A binder for this site faced the problem of covering exposed aromatic and aliphatic side chains, spread over helices and loops, while accommodating the charges and backbone carbonyls among them. The target was the 16S rRNA aminocarboxypropyltransferase of an unclassified Thermoplasmatales archaeon, or possibly one domain of it, and the binder was an 83-residue miniprotein. All structures here were modeled, and all binding outcomes are predictions drawn from those models rather than measurements.

Target sequence: MLDADDAIQKPRILFAYLGEDDPTKSTMLKLKRFGLAEKTGMKKISQTLSLTPFADVFVTPADSAIILERGISVIDGSWARIEGIRNLRMRFPRKLPLLVPANPVNFGKPGKLSSVEAIAAALYICGFRSSSTLVLSKFNWGMQFLKVNMEPLEEYSSCSSQEDVTKAESLFF

Starting binder: MKMLELKKAYKSMSKEEQEKVKKAYEKAAKNPTQKLFLEILKVLADSKDPKMKKYIEDELKENDNNTDEISEMLFKYLSVIVQ

A model of the two together, with the target as the first chain:
Amino acid sequence: MLDADDAIQKPRILFAYLGEDDPTKSTMLKLKRFGLAEKTGMKKISQTLSLTPFADVFVTPADSAIILERGISVIDGSWARIEGIRNLRMRFPRKLPLLVPANPVNFGKPGKLSSVEAIAAALYICGFRSSSTLVLSKFNWGMQFLKVNMEPLEEYSSCSSQEDVTKAESLFF
Amino acid sequence: MKMLELKKAYKSMSKEEQEKVKKAYEKAAKNPTQKLFLEILKVLADSKDPKMKKYIEDELKENDNNTDEISEMLFKYLSVIVQ
């Protein structure tokens, strides 16, 4: 990675919390307790690089500048509650290419990442590897996420175009 | 662990052995337990296919005290590979 991803610059990590049936399962609320993520509202979320399943544009290393300037965010909540915000406008919406979750809820279901896994993947792809490792370190399964996805994450982190990401994805999935 | 190398090794196995792997995966997918993950490792390790045999031998050697982790990662990779 050519970007400086050392401890000098840490991207802000933000989330909007829409609620869950069991809030102890929210990975973003756990990050907030460790001081690693900020809870905020949808107005602020819309001005960050926002990870959303409704986006049409894959995150690529070129997004690192937006993440440093504005932060990276996720909308955290149950699928039913996330569906209710499908039509909200985001300035920098992004999706992730397929990856294998390590969290216990979604064993064996590619593309079903927890919020912290999604944040960590985007940070990794954009060269913020220390931040990616740090947020994952707060979960017993977090380091396994990086081990399982080492090859696709390295491939995605070398992509410079949407087509590159599609090709990289097809190698594994 | 090497995901692409496992994918290639699985594809080189006979259809009969692939079906045994699929069945072991499906059983573990219904009830993900360490016991069933280890059953996946056993099926792969017992393969007569030279590529799969070498893959498992290499992974066991490189991770000789971590069969629980190896078997769990194999389960995760197979969720993609056997589709």
């Amino acid at each position: 990675m050519l970007d400086a991803d050392d401890a000098i610059q840490k991207p802000r990590i933000l989330f909007a919390y829409l609620g869950e049936d069991d809030p102890t399962k929210s990975t973003m609320l756990k990050l907030k307790r460790f001081g690693l993520a900020e809870k905020t509202g949808m107005k602020k979320i819309s001005q960050t690089l926002s990870l959303t399943p409704f986006a049409d544009v894959f995150v690529t290393p070129a997004d690192s500048a937006i993440i440093l300037e504005r932060g990276i965010s996720v909308i955290d909540g149950s699928w039913a509650r996330i569906e209710g915000i499908r039509n909200l406008r985001m300035r920098f919406p992004r999706k992730l290419p397929l990856l294998v979750p390590a969290n216990p809820v979604n064993f064996g279901k590619p593309g079903k990442l927890s919020s912290v896994e999604a944040i960590a993947a985007a940070l990794y792809i954009c060269g913020f590897r220390s931040s990616s490792t740090l947020v994952l370190s707060k979960f017993n399964w977090g380091m396994q996420f990086l081990k399982v996805n080492m090859e696709p994450l390295e491939e995605y982190s070398s992509c410079s175009s949407q087509e590159d990401v599609t090709k990289a994805e097809s190698l594994f999935f | 662990m090497k995901m692409l190398e496992l994918k290639k090794a699985y594809k080189s196995m006979s259809k009969e052995e692939q079906e045994k792997v699929k069945k072991a995966y499906e059983k573990a997918a219904k009830n993900p337990t360490q016991k069933l993950f280890l059953e996946i490792l056993k099926v792969l390790a017992d393969s007569k296919d030279p590529k799969m045999k070498k893959y498992i031998e290499d992974e066991l050697k490189e991770n000789d005290n971590n069969t629980d982790e190896i078997s769990e990662m194999l389960f995760k990779y197979l969720s993609v590979i056997v589709q």

At the outset, the binder's first helix lay against the target's Glu151, Leu171 and Phe172. Its fifth helix ran across target Lys147 and Val148, with binder Glu69 forming a salt bridge to the lysine, and reached Phe107 and Phe173. Binder Pro32 and Phe37 also touched Phe107. Each mutant was built on, and compared with, the best design so far, the incumbent.

With Met73Trp and Phe75Asp engineered into the binder, the target was predicted to find it a looser partner. In the fifth helix, Met73 had rested on target Lys147 and Val148, and Phe75 on Phe107. The mutant could not be placed reliably. Crowding by the indole or a carboxylate facing an aromatic ring might have been responsible, but the pair could not be separated.

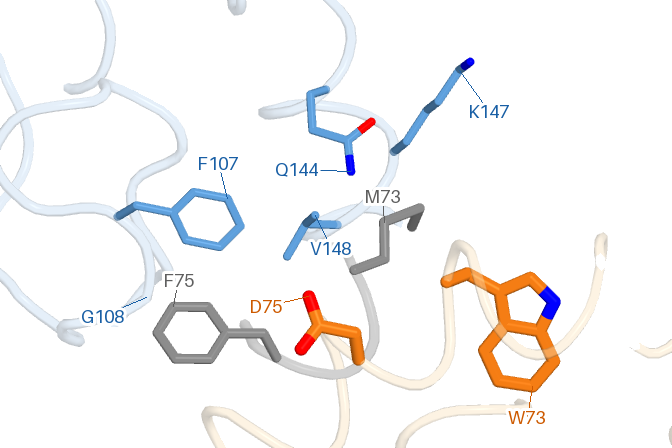
Met73Trp and Phe75Asp near target Phe107, Lys147 and Val148, with old side chains in gray, new ones in orange and target residues in blue. Only one of the repeated predictions is pictured each time, with dashes for its possible hydrogen bonds; the discussion ignores those that don't recur across predictions.

The mutant carrying Lys7Arg underperformed the incumbent in predicted binding. Lys7, in the first helix, had donated a hydrogen bond to the backbone of target Leu171, and with arginine no dependable pose emerged. The charge was conserved, so the reach and shape of the lysine may have mattered.

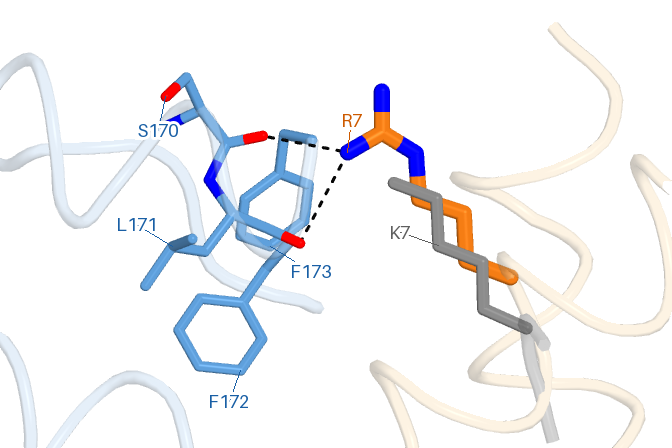
Lys7Arg beside target Ser170, Leu171, Phe172 and Phe173.

For Val80Ala, the computed result was tighter binding. Alanine kept the contact that valine had made with target Phe173, and binder Met3 gained one with Pro152. The smaller side chain, which also suits a helix better, may have let the binder settle more closely. This mutant became the incumbent.

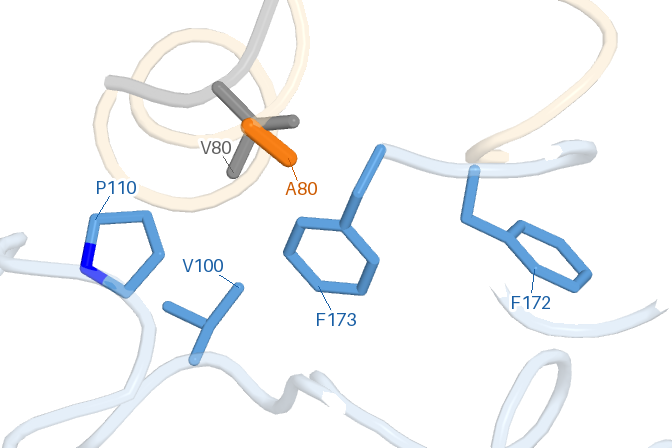
Val80Ala near target Val100, Pro110, Phe172 and Phe173.

The effect of Lys2Tyr with Gln83Met was to lower predicted affinity. These residues sat at opposite ends of the binder chain, Lys2 grazing target Glu151 and Gln83 grazing Pro110. The mutant's placement was uncertain, and such marginal contacts did little to explain why.

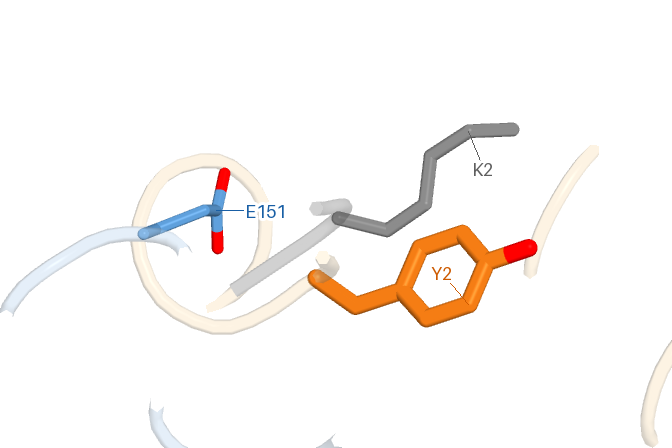
Lys2Tyr beside target Glu151.

Following Pro32Leu, predicted binding was greatly reduced. The proline had leaned on target Phe107 from a binder loop, and the leucine mutant found no convincing pose. Proline restricts the backbone, so its removal may have loosened the loop.

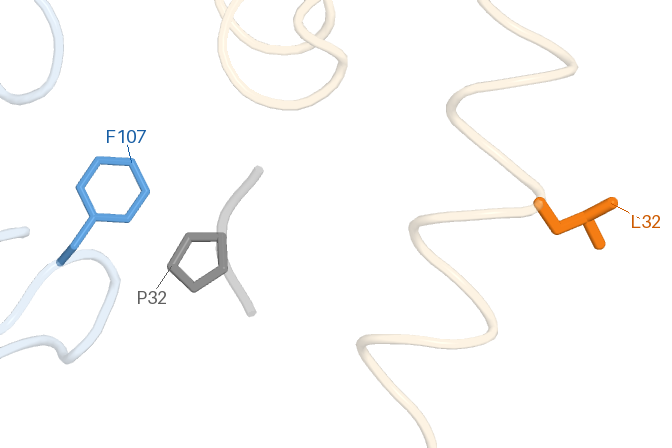
Pro32Leu near target Phe107, with the mutant laid onto the earlier design's pose.

Once Lys76Phe was introduced, the target was predicted to find the binder a far tighter partner. In the incumbent, this fifth-helix lysine had lain against target Phe107 and Val148. The phenyl ring kept both and added Val100, Ala102, Gly108 and Gln144, although binder Glu72 lost its contact with Phe107. A largely nonpolar hollow was probably better filled by a ring than by a flexible chain whose charge needs water. The replacement was carried forward.

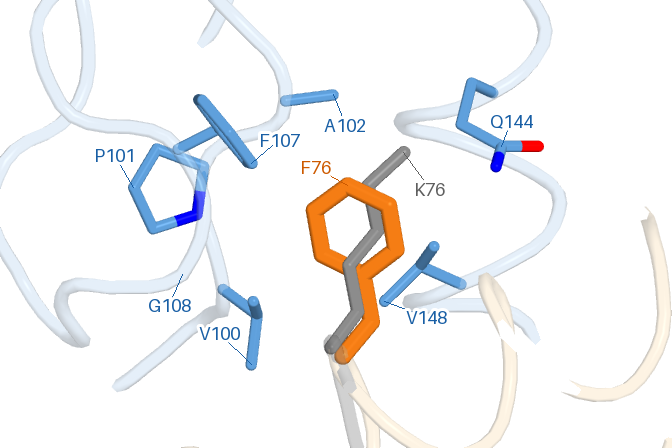
Lys76Phe among target Val100, Ala102, Phe107, Gly108, Gln144 and Val148.

The mutant bearing Pro32Leu and Lys35Glu fell short of the incumbent in modeled binding. Leucine took over the proline's contact with target Phe107, while position 35, in the third helix, made no lasting contact with either charge. Binder Tyr77 no longer packed against Val148, which suggested a small shift of the fifth helix.

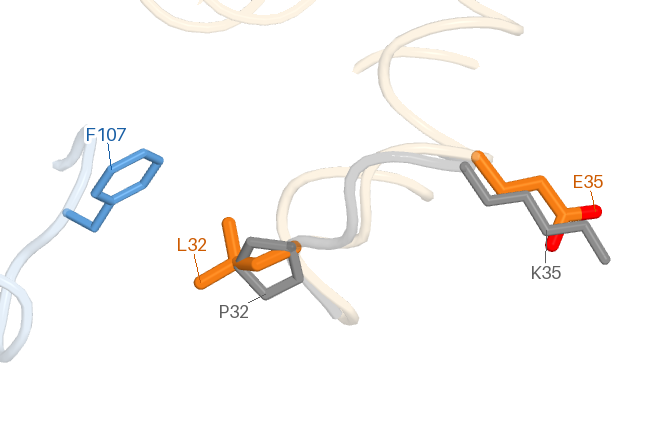
Pro32Leu and Lys35Glu, with target Phe107.

The calculation for Lys2Glu gave weaker binding. Both side chains only brushed target Glu151, so the contacts offered little explanation. Repulsion between neighboring carboxylates was a plausible cause.

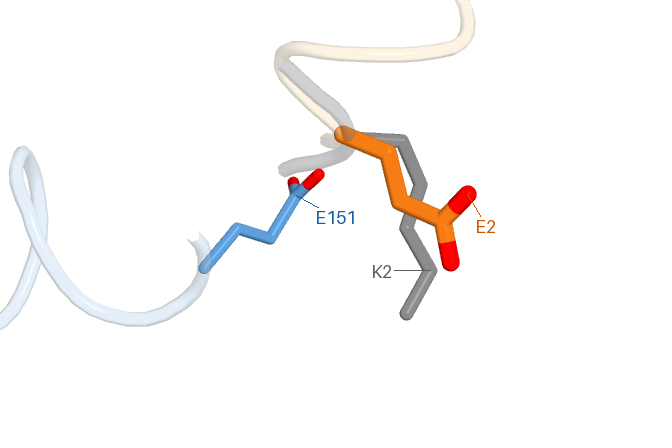
Lys2Glu beside target Glu151.

What Pro32Leu and Ile81Val did together was lower the predicted affinity. Leucine again lay on target Phe107, and valine, like isoleucine before it, stayed at the fringe of Phe172 near the end of the fifth helix. Nothing in these contacts accounted for the loss.

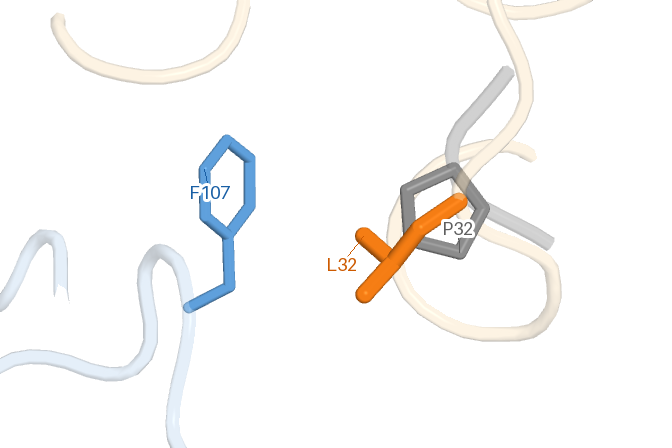
Pro32Leu against target Phe107.

After Met3Glu and Leu4Trp, predicted binding fell sharply. Both first-helix residues had hydrogen-bonded to target Glu151 through their backbone, and Met3 had also packed against Pro152 and Phe172. No trustworthy complex was obtained. An acid in place of the methionine could have both spoiled that packing and repelled Glu151, though the bulky tryptophan might equally have been at fault.

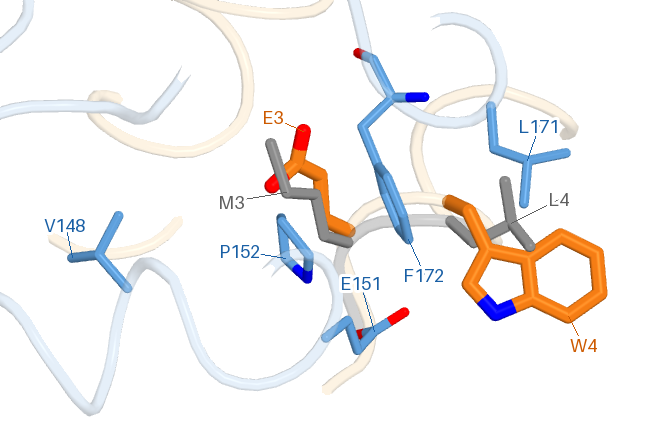
Met3Glu and Leu4Trp near target Glu151, Pro152, Leu171 and Phe172, with the mutant laid onto the earlier design's pose.

With Pro32Leu alone placed in the incumbent, which now had Phe76, the target was expected to find a looser partner. Leucine still touched target Phe107, but binder Tyr77 lost its packing on Val148 and binder Ser79 its packing on Gly108. The longer side chain appeared to unsettle the fifth helix without gaining anything in return.

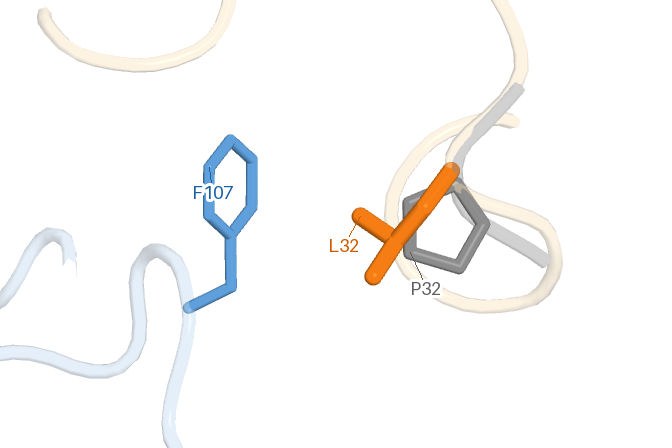
Pro32Leu beside target Phe107.

The mutant combining Pro32Leu with Glu72Leu outperformed the incumbent in predicted binding. Glu72, in the fifth helix, had only skimmed target Gln144, whereas Leu72 packed against Phe107, as did Leu32. Because Pro32Leu alone had been unfavorable in the same background, the gain pointed to Leu72, presumably through nonpolar cover for the ring. Glu72Leu was never tried with the proline retained, so whether the leucines cooperated remained open. Both were carried forward.

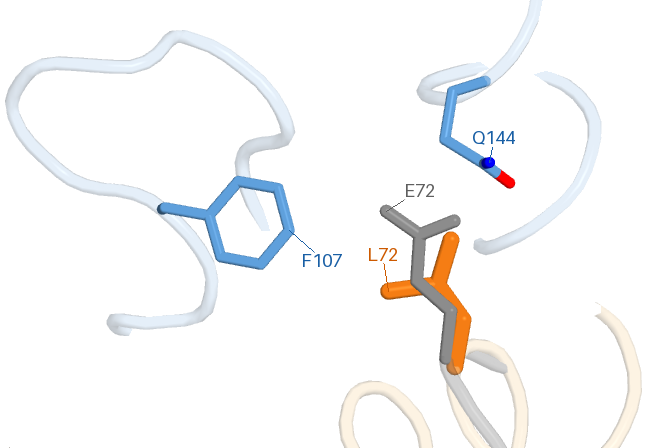
Glu72Leu near target Phe107 and Gln144.

Lys51Leu with Asp68Asn was computed to give tighter binding. Neither position, in the fourth and fifth helices respectively, held a steady contact with the target before or after. Elsewhere, binder Leu4 gained packing on target Phe172, while Lys7 lost its own there and Ser79 lost contact with Gly108. The benefit seemed indirect and could not be assigned to either replacement. This mutant became the incumbent.

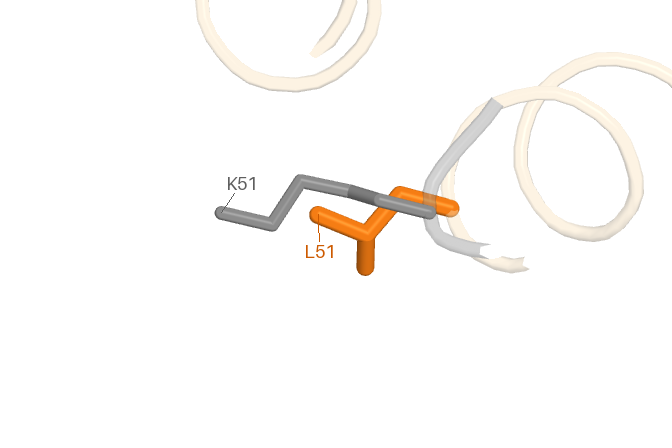
Lys51Leu, with no target residue close enough to be drawn.

The effect of Leu78Ala was a steep drop in predicted affinity. Leu78 had made no persistent contact with the target, yet without it the binder could not be positioned with confidence. The leucine may have braced the fifth helix against the binder's own core.

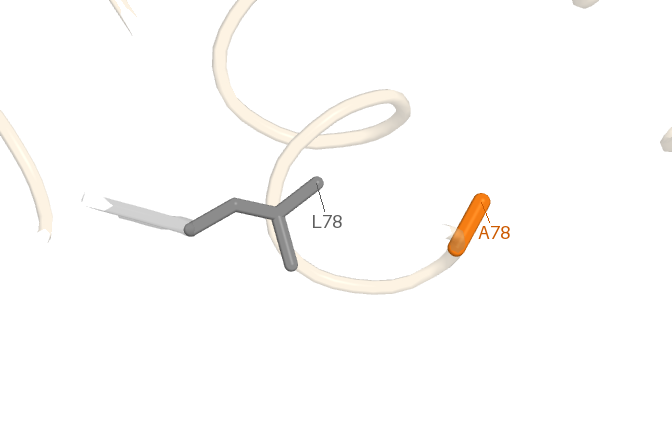
Leu78Ala, with the mutant laid onto the earlier design's pose and no target residue close enough to be drawn.

Following Leu4Lys, modeled binding was much reduced. Lysine kept the leucine's packing on target Leu171 and Phe172 and formed a salt bridge with Glu155, but the backbone hydrogen bond to Glu151 disappeared. Binder Lys7 also lost its hydrogen bond to Leu171, although it regained packing on Phe172, as Ser79 did on Gly108. An exposed ion pair was apparently poor compensation for the bonds that had located the first helix.

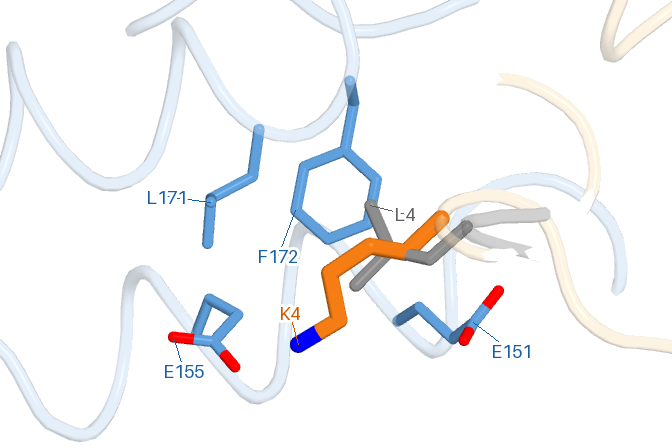
Leu4Lys among target Glu151, Glu155, Leu171 and Phe172.

The best design overall carried Pro32Leu, Lys51Leu, Asp68Asn, Glu72Leu, Lys76Phe and Val80Ala. Its interface was modeled with confidence, and its predicted binding was far better than that of the starting binder.

Final binder: MKMLELKKAYKSMSKEEQEKVKKAYEKAAKNLTQKLFLEILKVLADSKDPLMKKYIEDELKENDNNTNEISLMLFFYLSAIVQ

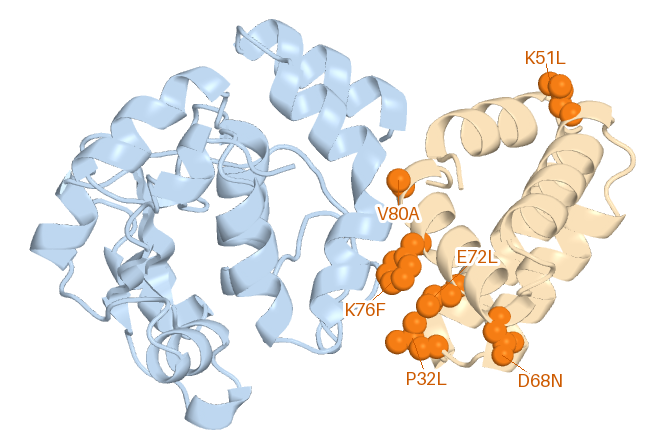
The whole final complex, with the target in pale blue, the binder in pale orange and side chains that differ from the start as orange spheres.

Above all, the predictions favored nonpolar cover around target Phe107 and Val148: an aromatic ring at binder position 76, leucine at 72, and a small residue at 80 against Phe173. Binder Met73, Phe75 and the Glu69 salt bridge to target Lys147 completed that face, though none was tested alone. In the first helix, the models favored Met3 and Leu4, with their backbone bonded to target Glu151 and their side chains on Phe172, and lysine at 7 to reach the backbone of Ser170 and Leu171. They disfavored an acid at binder position 2, lysine at 4, arginine at 7 and trimming Leu78 to alanine, and leucine at 32 came out ahead only alongside Leu72.